Interviewer: The target is the sensory rhodopsin transducer from Hoyosella.

Target sequence: MTNSPIGHRRWAFTAGNIPARGSGPEPEFTSRDELCILNAGSADACAAVTVYFADRDPVGVYRIMVPAARVRHVRINDLIEPEAVPLTVPYAMVVTCGAPIVVQVRRLDTRQSALALTVDSGMPG

Starting minibinder: DVRAIEDDLRARGYTPDFYFGREDGRRFLRVRFERIDPSSGRRILVQIRQRVEEEDGDASPAIARLRAAVLRYVDRHP

Folding the sequences together gives this model.
Amino acid sequence: MTNSPIGHRRWAFTAGNIPARGSGPEPEFTSRDELCILNAGSADACAAVTVYFADRDPVGVYRIMVPAARVRHVRINDLIEPEAVPLTVPYAMVVTCGAPIVVQVRRLDTRQSALALTVDSGMPG
Amino acid sequence: DVRAIEDDLRARGYTPDFYFGREDGRRFLRVRFERIDPSSGRRILVQIRQRVEEEDGDASPAIARLRAAVLRYVDRHP
Repeated sequence: MTNSPIGHRRWAFTAGNIPARGSGPEPEFTSRDELCILNAGSADACAAVTVYFADRDPVGVYRIMVPAARVRHVRINDLIEPEAVPLTVPYAMVVTCGAPIVVQVRRLDTRQSALALTVDSGMPG
Repeated sequence: DVRAIEDDLRARGYTPDFYFGREDGRRFLRVRFERIDPSSGRRILVQIRQRVEEEDGDASPAIARLRAAVLRYVDRHP
């Protein structure tokens, strides 16, 4: 308790979907899901992401390093190892880490000029 | 030079769409193409993007990573 950083070691997000279209120049106006990770601990952390689909086997592990006392924002549609996450496909994610992290997913939808922004706080497990 | 990636994708029946840009002062490149999921018939838009990192020195390592990622994706046919 006294020396444990804030967060959890497992997180789930069930509402992934990256729209294909954008209403403006790349990259500022490109629709995206962003994985936002806080490592409030004293050591570097490596988050492991597994992506789940409705109609095929899960894909993973995508590794994201977050330095001690730092935050990272990573676009899901920039992850390429083991393979790219397609646009326009519903997906879910499980994020695990050997140390507590705080995770949110931010979606920017630029298909219309009145942009939509949402933040999903996920389900810690 | 992305010609090898274009050749790889066209040889497999895809029509690639390349874009070169900058984000936060760093160059990036991406390729976008459509795939038809054989099990559902649904159009799947694949986009693979690589940023030119400072340790790369020039664009060649990012292009190589992009090509590897493209080939890995299309060969797996997910």

Designer: Every structure and binding outcome here is a prediction from models of the two proteins together, not a measurement.

Interviewer: The first round is L45F/R76K. What happens?

Designer: Predicted binding is essentially unchanged, so the parent sequence, the best design so far, stays. On the binder's third strand, F45 keeps leucine's contacts with target A20 and L87, including a backbone hydrogen bond to L87. On the second helix, K76 preserves the salt bridge to target E83 but loses arginine's contacts with P82.

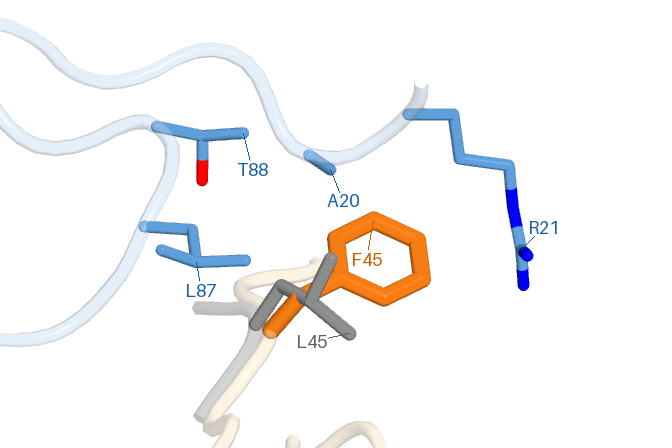
L45F is shown near target A20, R21, L87 and T88, with the old side chain gray, the new one orange and target residues blue. Throughout, dashed lines are the polar contacts of just the one model drawn; some don't hold up in repeat predictions, and the text doesn't count them.

Interviewer: What does Q47P do?

Designer: It is predicted to impair binding and is dropped. Q47, in the third strand, rests against target L87, and with proline the binder has no reliable placement. Proline restricts the backbone and lacks an amide hydrogen, which may be awkward in this particular sequence.

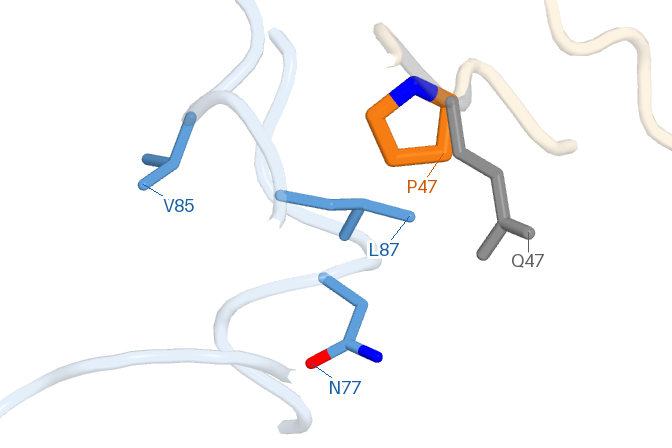
Q47P is shown with target N77, V85 and L87.

Interviewer: And A69L, in the second helix?

Designer: The modelled interaction gets weaker, so alanine stays. A69 lies against target I80, while the leucine variant has no dependable bound position. Both are hydrophobic, so I suspect there is too little room for the larger side chain.

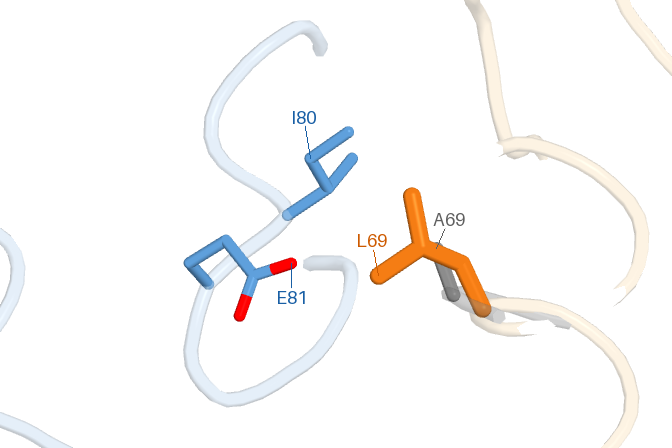
A69L appears beside target I80 and E81.

Interviewer: How does S40G fare?

Designer: Predicted binding is about level, and the parent sequence stands. This loop serine only grazes target D55, and glycine makes no lasting contact. The serine side chain seems to contribute little.

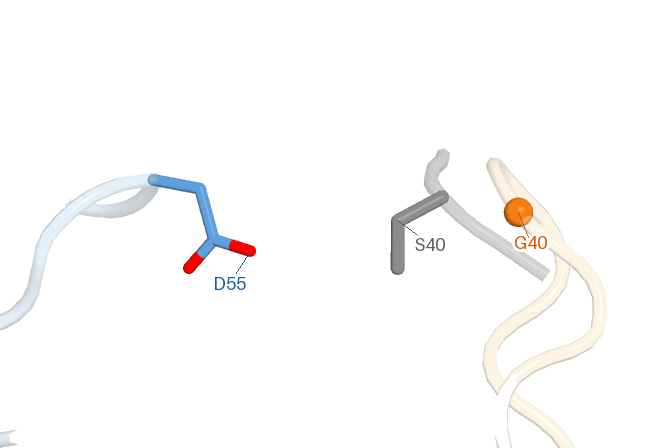
S40G is shown with target D55.

Interviewer: What about I44S/Q50H, both in the third strand?

Designer: The modelled interaction hardly changes, and neither is kept. I44 sits against target P86 and V89, whereas the smaller serine only brushes the stretch from P86 to V89. Position 50 skims target I80 with either residue. Apparently the hydrophobic contact at 44 is dispensable.

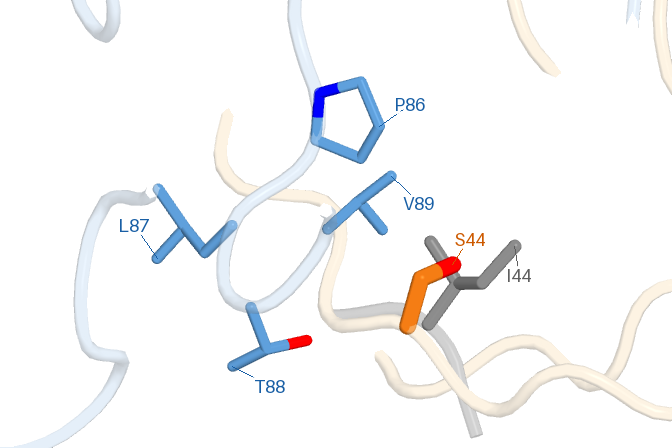
I44S is shown alongside target P86, L87, T88 and V89.

Interviewer: Next comes S40W/I44Q/L45H/R72Y.

Designer: That is predicted to impair binding severely, and it is discarded with no credible complex to inspect. In the parent sequence, S40 is peripheral, I44 and L45 meet hydrophobic target residues, and R72 hydrogen bonds to the backbone of target I80 and P82 while touching E81. Tyrosine probably cannot reproduce those bonds, and histidine may be too polar beside L87, but I can't separate the four substitutions.

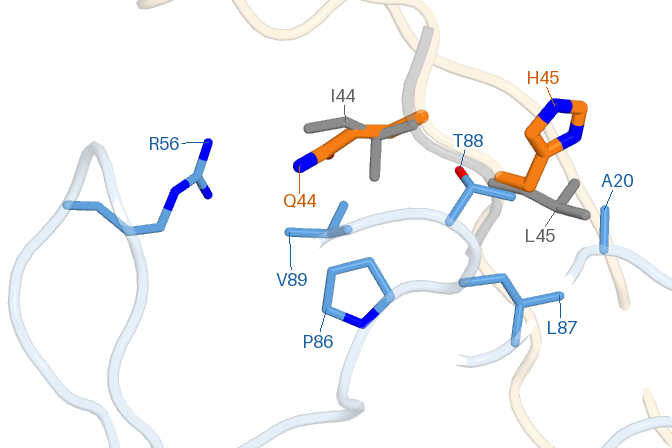
L45H and I44Q are shown with target A20, R56, P86, L87, T88 and V89.

Interviewer: What comes of R49K?

Designer: The modelled interaction weakens, so arginine remains. From the third strand, R49 forms a salt bridge with target D78, close to the like charge of target R75. Lysine leaves the binding arrangement uncertain despite keeping the charge. Arginine's reach and its broad hydrogen-bonding tip may be what count.

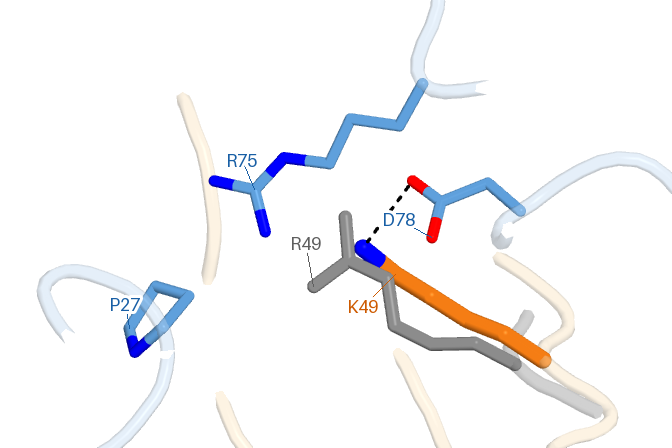
R49K appears with target P27, R75 and D78.

Interviewer: And F28E/R30M, in the second strand?

Designer: The pair is predicted to impair binding and is set aside. F28 lies against target P27, and R30 forms a salt bridge with target E26. The variant, which can't be placed reliably, gives up both an aromatic ring and a complementary charge. Either loss could be responsible.

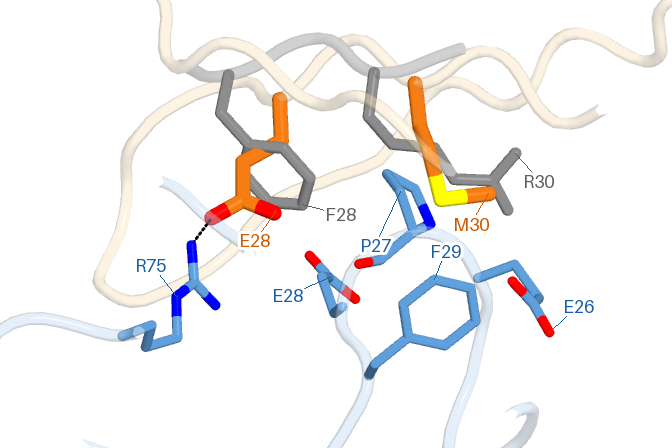
R30M and F28E are shown with target E26, P27, E28, F29 and R75.

Interviewer: What does Y73W do?

Designer: It is predicted to improve binding greatly, and this becomes the parent sequence. Tyrosine, on the second helix, only just reaches target E83, A84 and P86, while tryptophan settles against all three. Its larger ring system probably covers that loop more fully. The gain comes even though binder I44 loses its contacts with target P86 and V89. Binder D37 also no longer sits near the like charge of target D55.

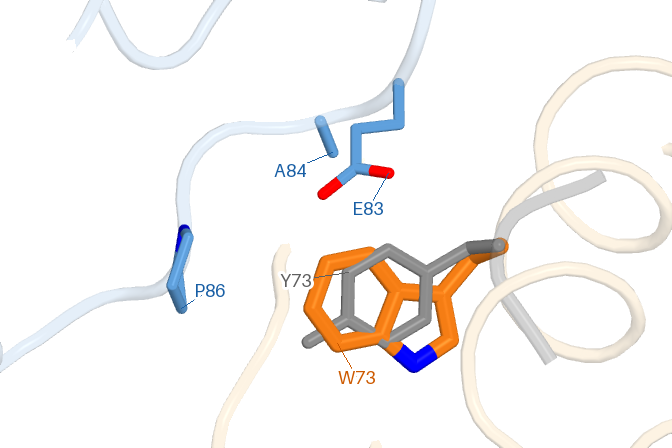
Y73W is shown beside target E83, A84 and P86.

Interviewer: How about E23S/F28V/L45Y/R49A?

Designer: The modelled interaction gets much weaker, with no trustworthy arrangement, and the set is rejected. Serine gives up E23's salt bridge to target R75, and alanine gives up R49's to target D78. Valine offers target P27 less surface than F28, and tyrosine brings a hydroxyl toward target A20 and L87. The damage could be shared among them.

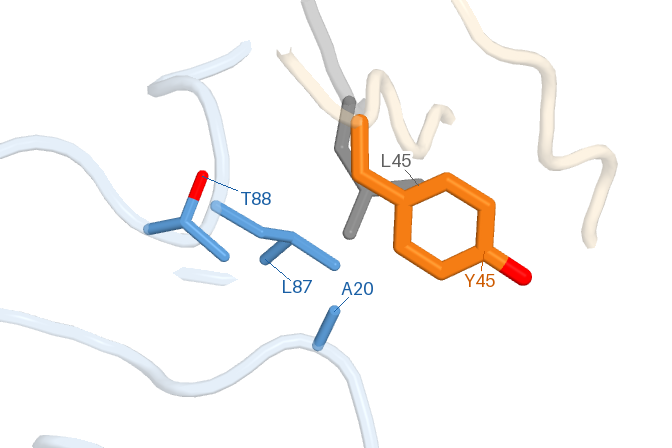
L45Y appears with target A20, L87 and T88.

Interviewer: Then R32I/R43P/L45I/E54R?

Designer: Binding is predicted to improve, and all four enter the parent sequence. I45 keeps the backbone hydrogen bond and side-chain contact with target L87 but lets go of A20. R32 and R43, in the second and third strands, only skim the target at this stage, and their replacements make no stable contact. Neither does loop position 54, before or after.

Elsewhere, binder R42 loses its salt bridge to target D55, R49 its close contact with target R75, and W73 its contact with target E83. The contacts don't explain the gain. Isoleucine favors strands and might steady the binder, but no substitution is isolated.

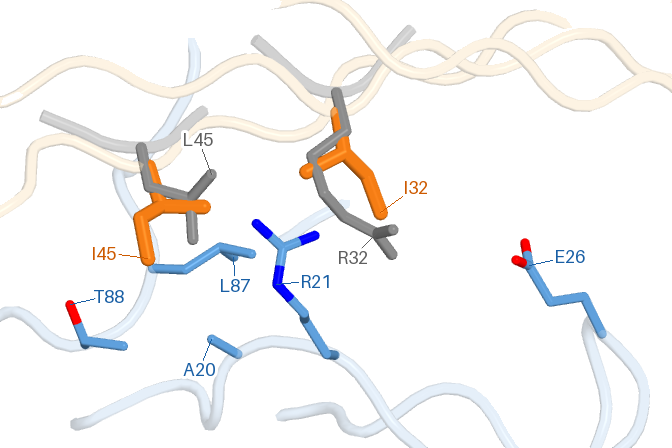
L45I and R32I are shown with target A20, R21, E26, L87 and T88.

Interviewer: What happens with I45F/R72H?

Designer: The modelled interaction becomes far weaker, so neither is retained. F45 keeps both links to target L87 and reaches A20. H72 still hydrogen bonds to the backbone of target P82 and now touches E83, but arginine's bond to the I80 backbone and its salt bridge with E81 are gone. Since F45 is tolerated in the first round, I suspect the shorter, mostly neutral histidine, although the surrounding sequence differs.

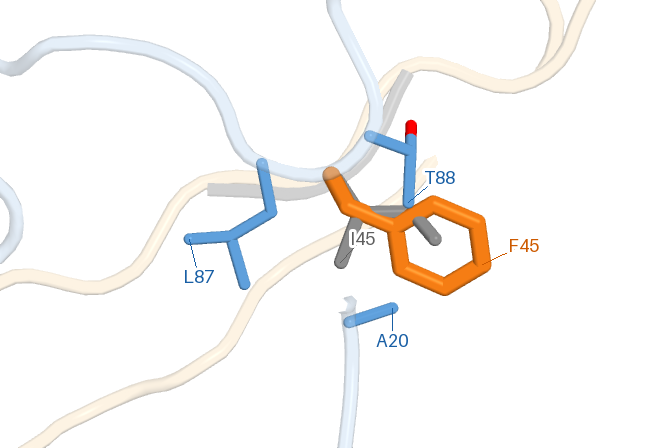
I45F is shown near target A20, L87 and T88.

Interviewer: And Q47P/Q50V?

Designer: The modelled interaction gets stronger, making this the parent sequence. P47 meets target L87 as glutamine does, and V50 still only grazes target I80. Other binder residues shift: D17 gains a salt bridge with target R21, I48 reaches target I80, and H77 meets target R56, while E23 loses its salt bridge to target R75.

Q47P alone is predicted to impair the starting design, so proline's effect may depend on V50 or on the substitutions adopted in between. Valine could also be supplying the gain itself.

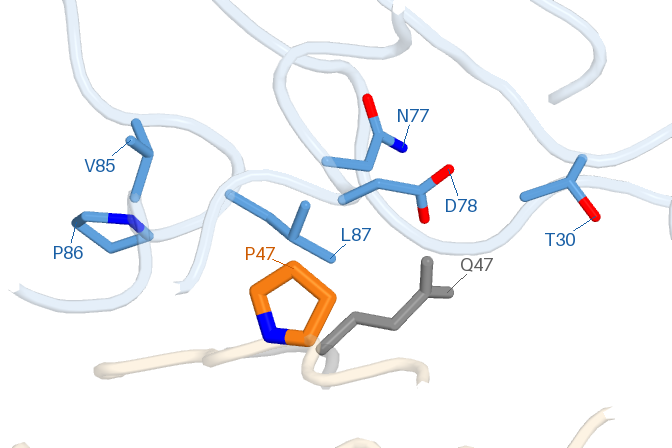
Q47P appears with target T30, N77, D78, V85, P86 and L87.

Interviewer: What about E23M/R30F/I45L/I48F?

Designer: It is predicted to impair binding heavily and is not adopted, and where the binder would sit is unclear. In the parent sequence, E23 touches target P27, R30 pairs with target E26, I45 meets target L87, and I48 nestles against target I80 and A84. Leucine at 45 is already present in the starting design, so lost charge at 30 or crowding at 48 seems likelier, though neither is tested alone.

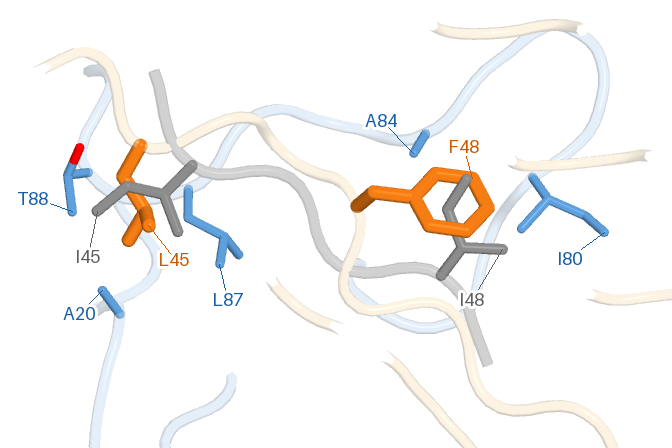
I45L and I48F are shown with target A20, I80, A84, L87 and T88.

Interviewer: How does Y19R/A68E turn out?

Designer: Predicted binding stays much the same, as does the parent sequence. On the first strand, R19 replaces tyrosine's contact with target E26 with a salt bridge. On the second helix, A68 has no regular partner, while glutamate puts a negative charge near target E81, which binder R72 now also lies against. Attraction and repulsion may cancel, or both may matter little.

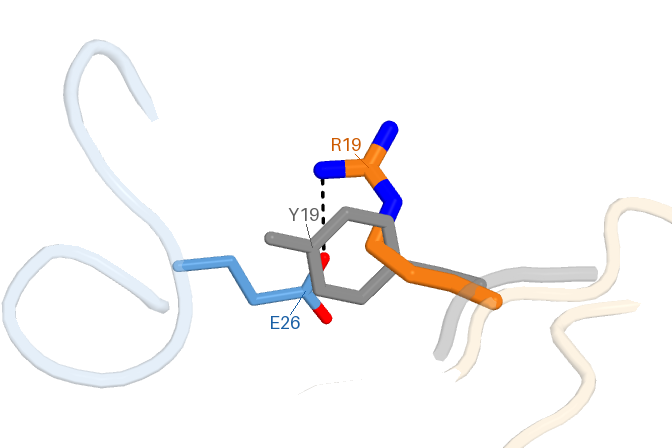
Y19R is shown with target E26.

Interviewer: And G13N/I45E/P47E/V50M?

Designer: The set is predicted to impair binding and is left behind. Loop position 13 stays clear of the target, and E45 keeps both links to target L87. E47 still touches L87 and adds a salt bridge to target R75 and a hydrogen bond to N77. M50 makes fuller contact with target I80, and binder R49 with target R75.

However, binder A69 loses target I80, and binder R30 approaches the like charge of target R21. Those shifts, or the cost of placing two carboxylates beside hydrophobic L87, may outweigh the added contacts.

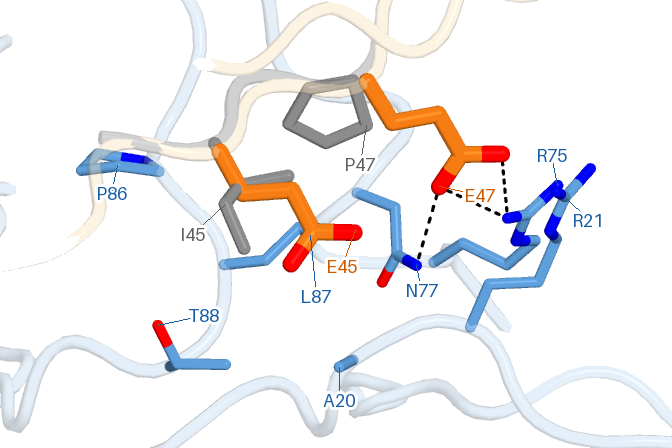
P47E and I45E are shown with target A20, R21, R75, N77, P86, L87 and T88.

Interviewer: Which design comes out best overall?

Designer: The one carrying R32I/R43P/L45I/Q47P/Q50V/E54R/Y73W. It is predicted to bind far better than the starting design, and its interface is modelled with confidence.

Final sequence: DVRAIEDDLRARGYTPDFYFGREDGRRFLRVIFERIDPSSGRPIIVPIRVRVEREDGDASPAIARLRAAVLRWVDRHP

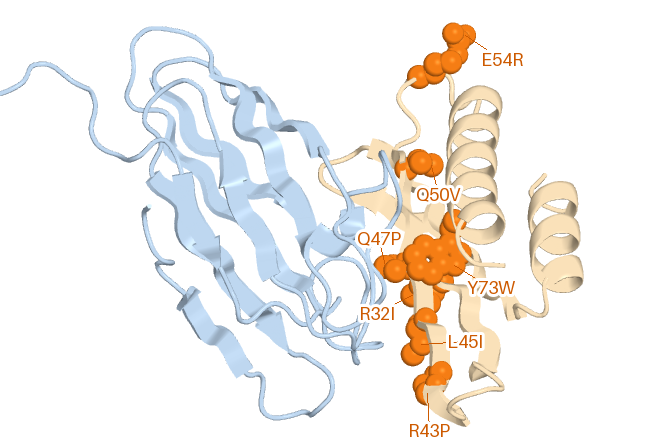
The whole final complex is shown with the target pale blue, the binder pale orange and side chains that differ from the start as orange spheres.

Interviewer: So what does this target want from a binder?

Designer: The predictions favor a strand and a helix that together hold the target's stretch from I80 to L87. On the binder's helix, that means tryptophan at 73 against A84 and P86, a small residue at 69 against I80, and arginine at 72 for the loop's backbone and E81. Position 76 pairs a positive charge with E83, and lysine appears acceptable there.

On the strand, they favor a hydrophobic residue at 45 with its backbone bonded to L87, isoleucine at 48 against I80 and A84, and arginine at 49 for D78. Proline at 47 is supported only alongside V50 in the later sequence. Binder F28 and R30 are worth keeping for target P27 and E26, though they are only ever changed in combinations. Positions 40 and 44 seem to matter less.

The predictions argue against extra bulk at 69, lysine at 49 and, less certainly, replacing R72 or putting acidic residues beside target L87. An added salt bridge is no guarantee of stronger modelled binding.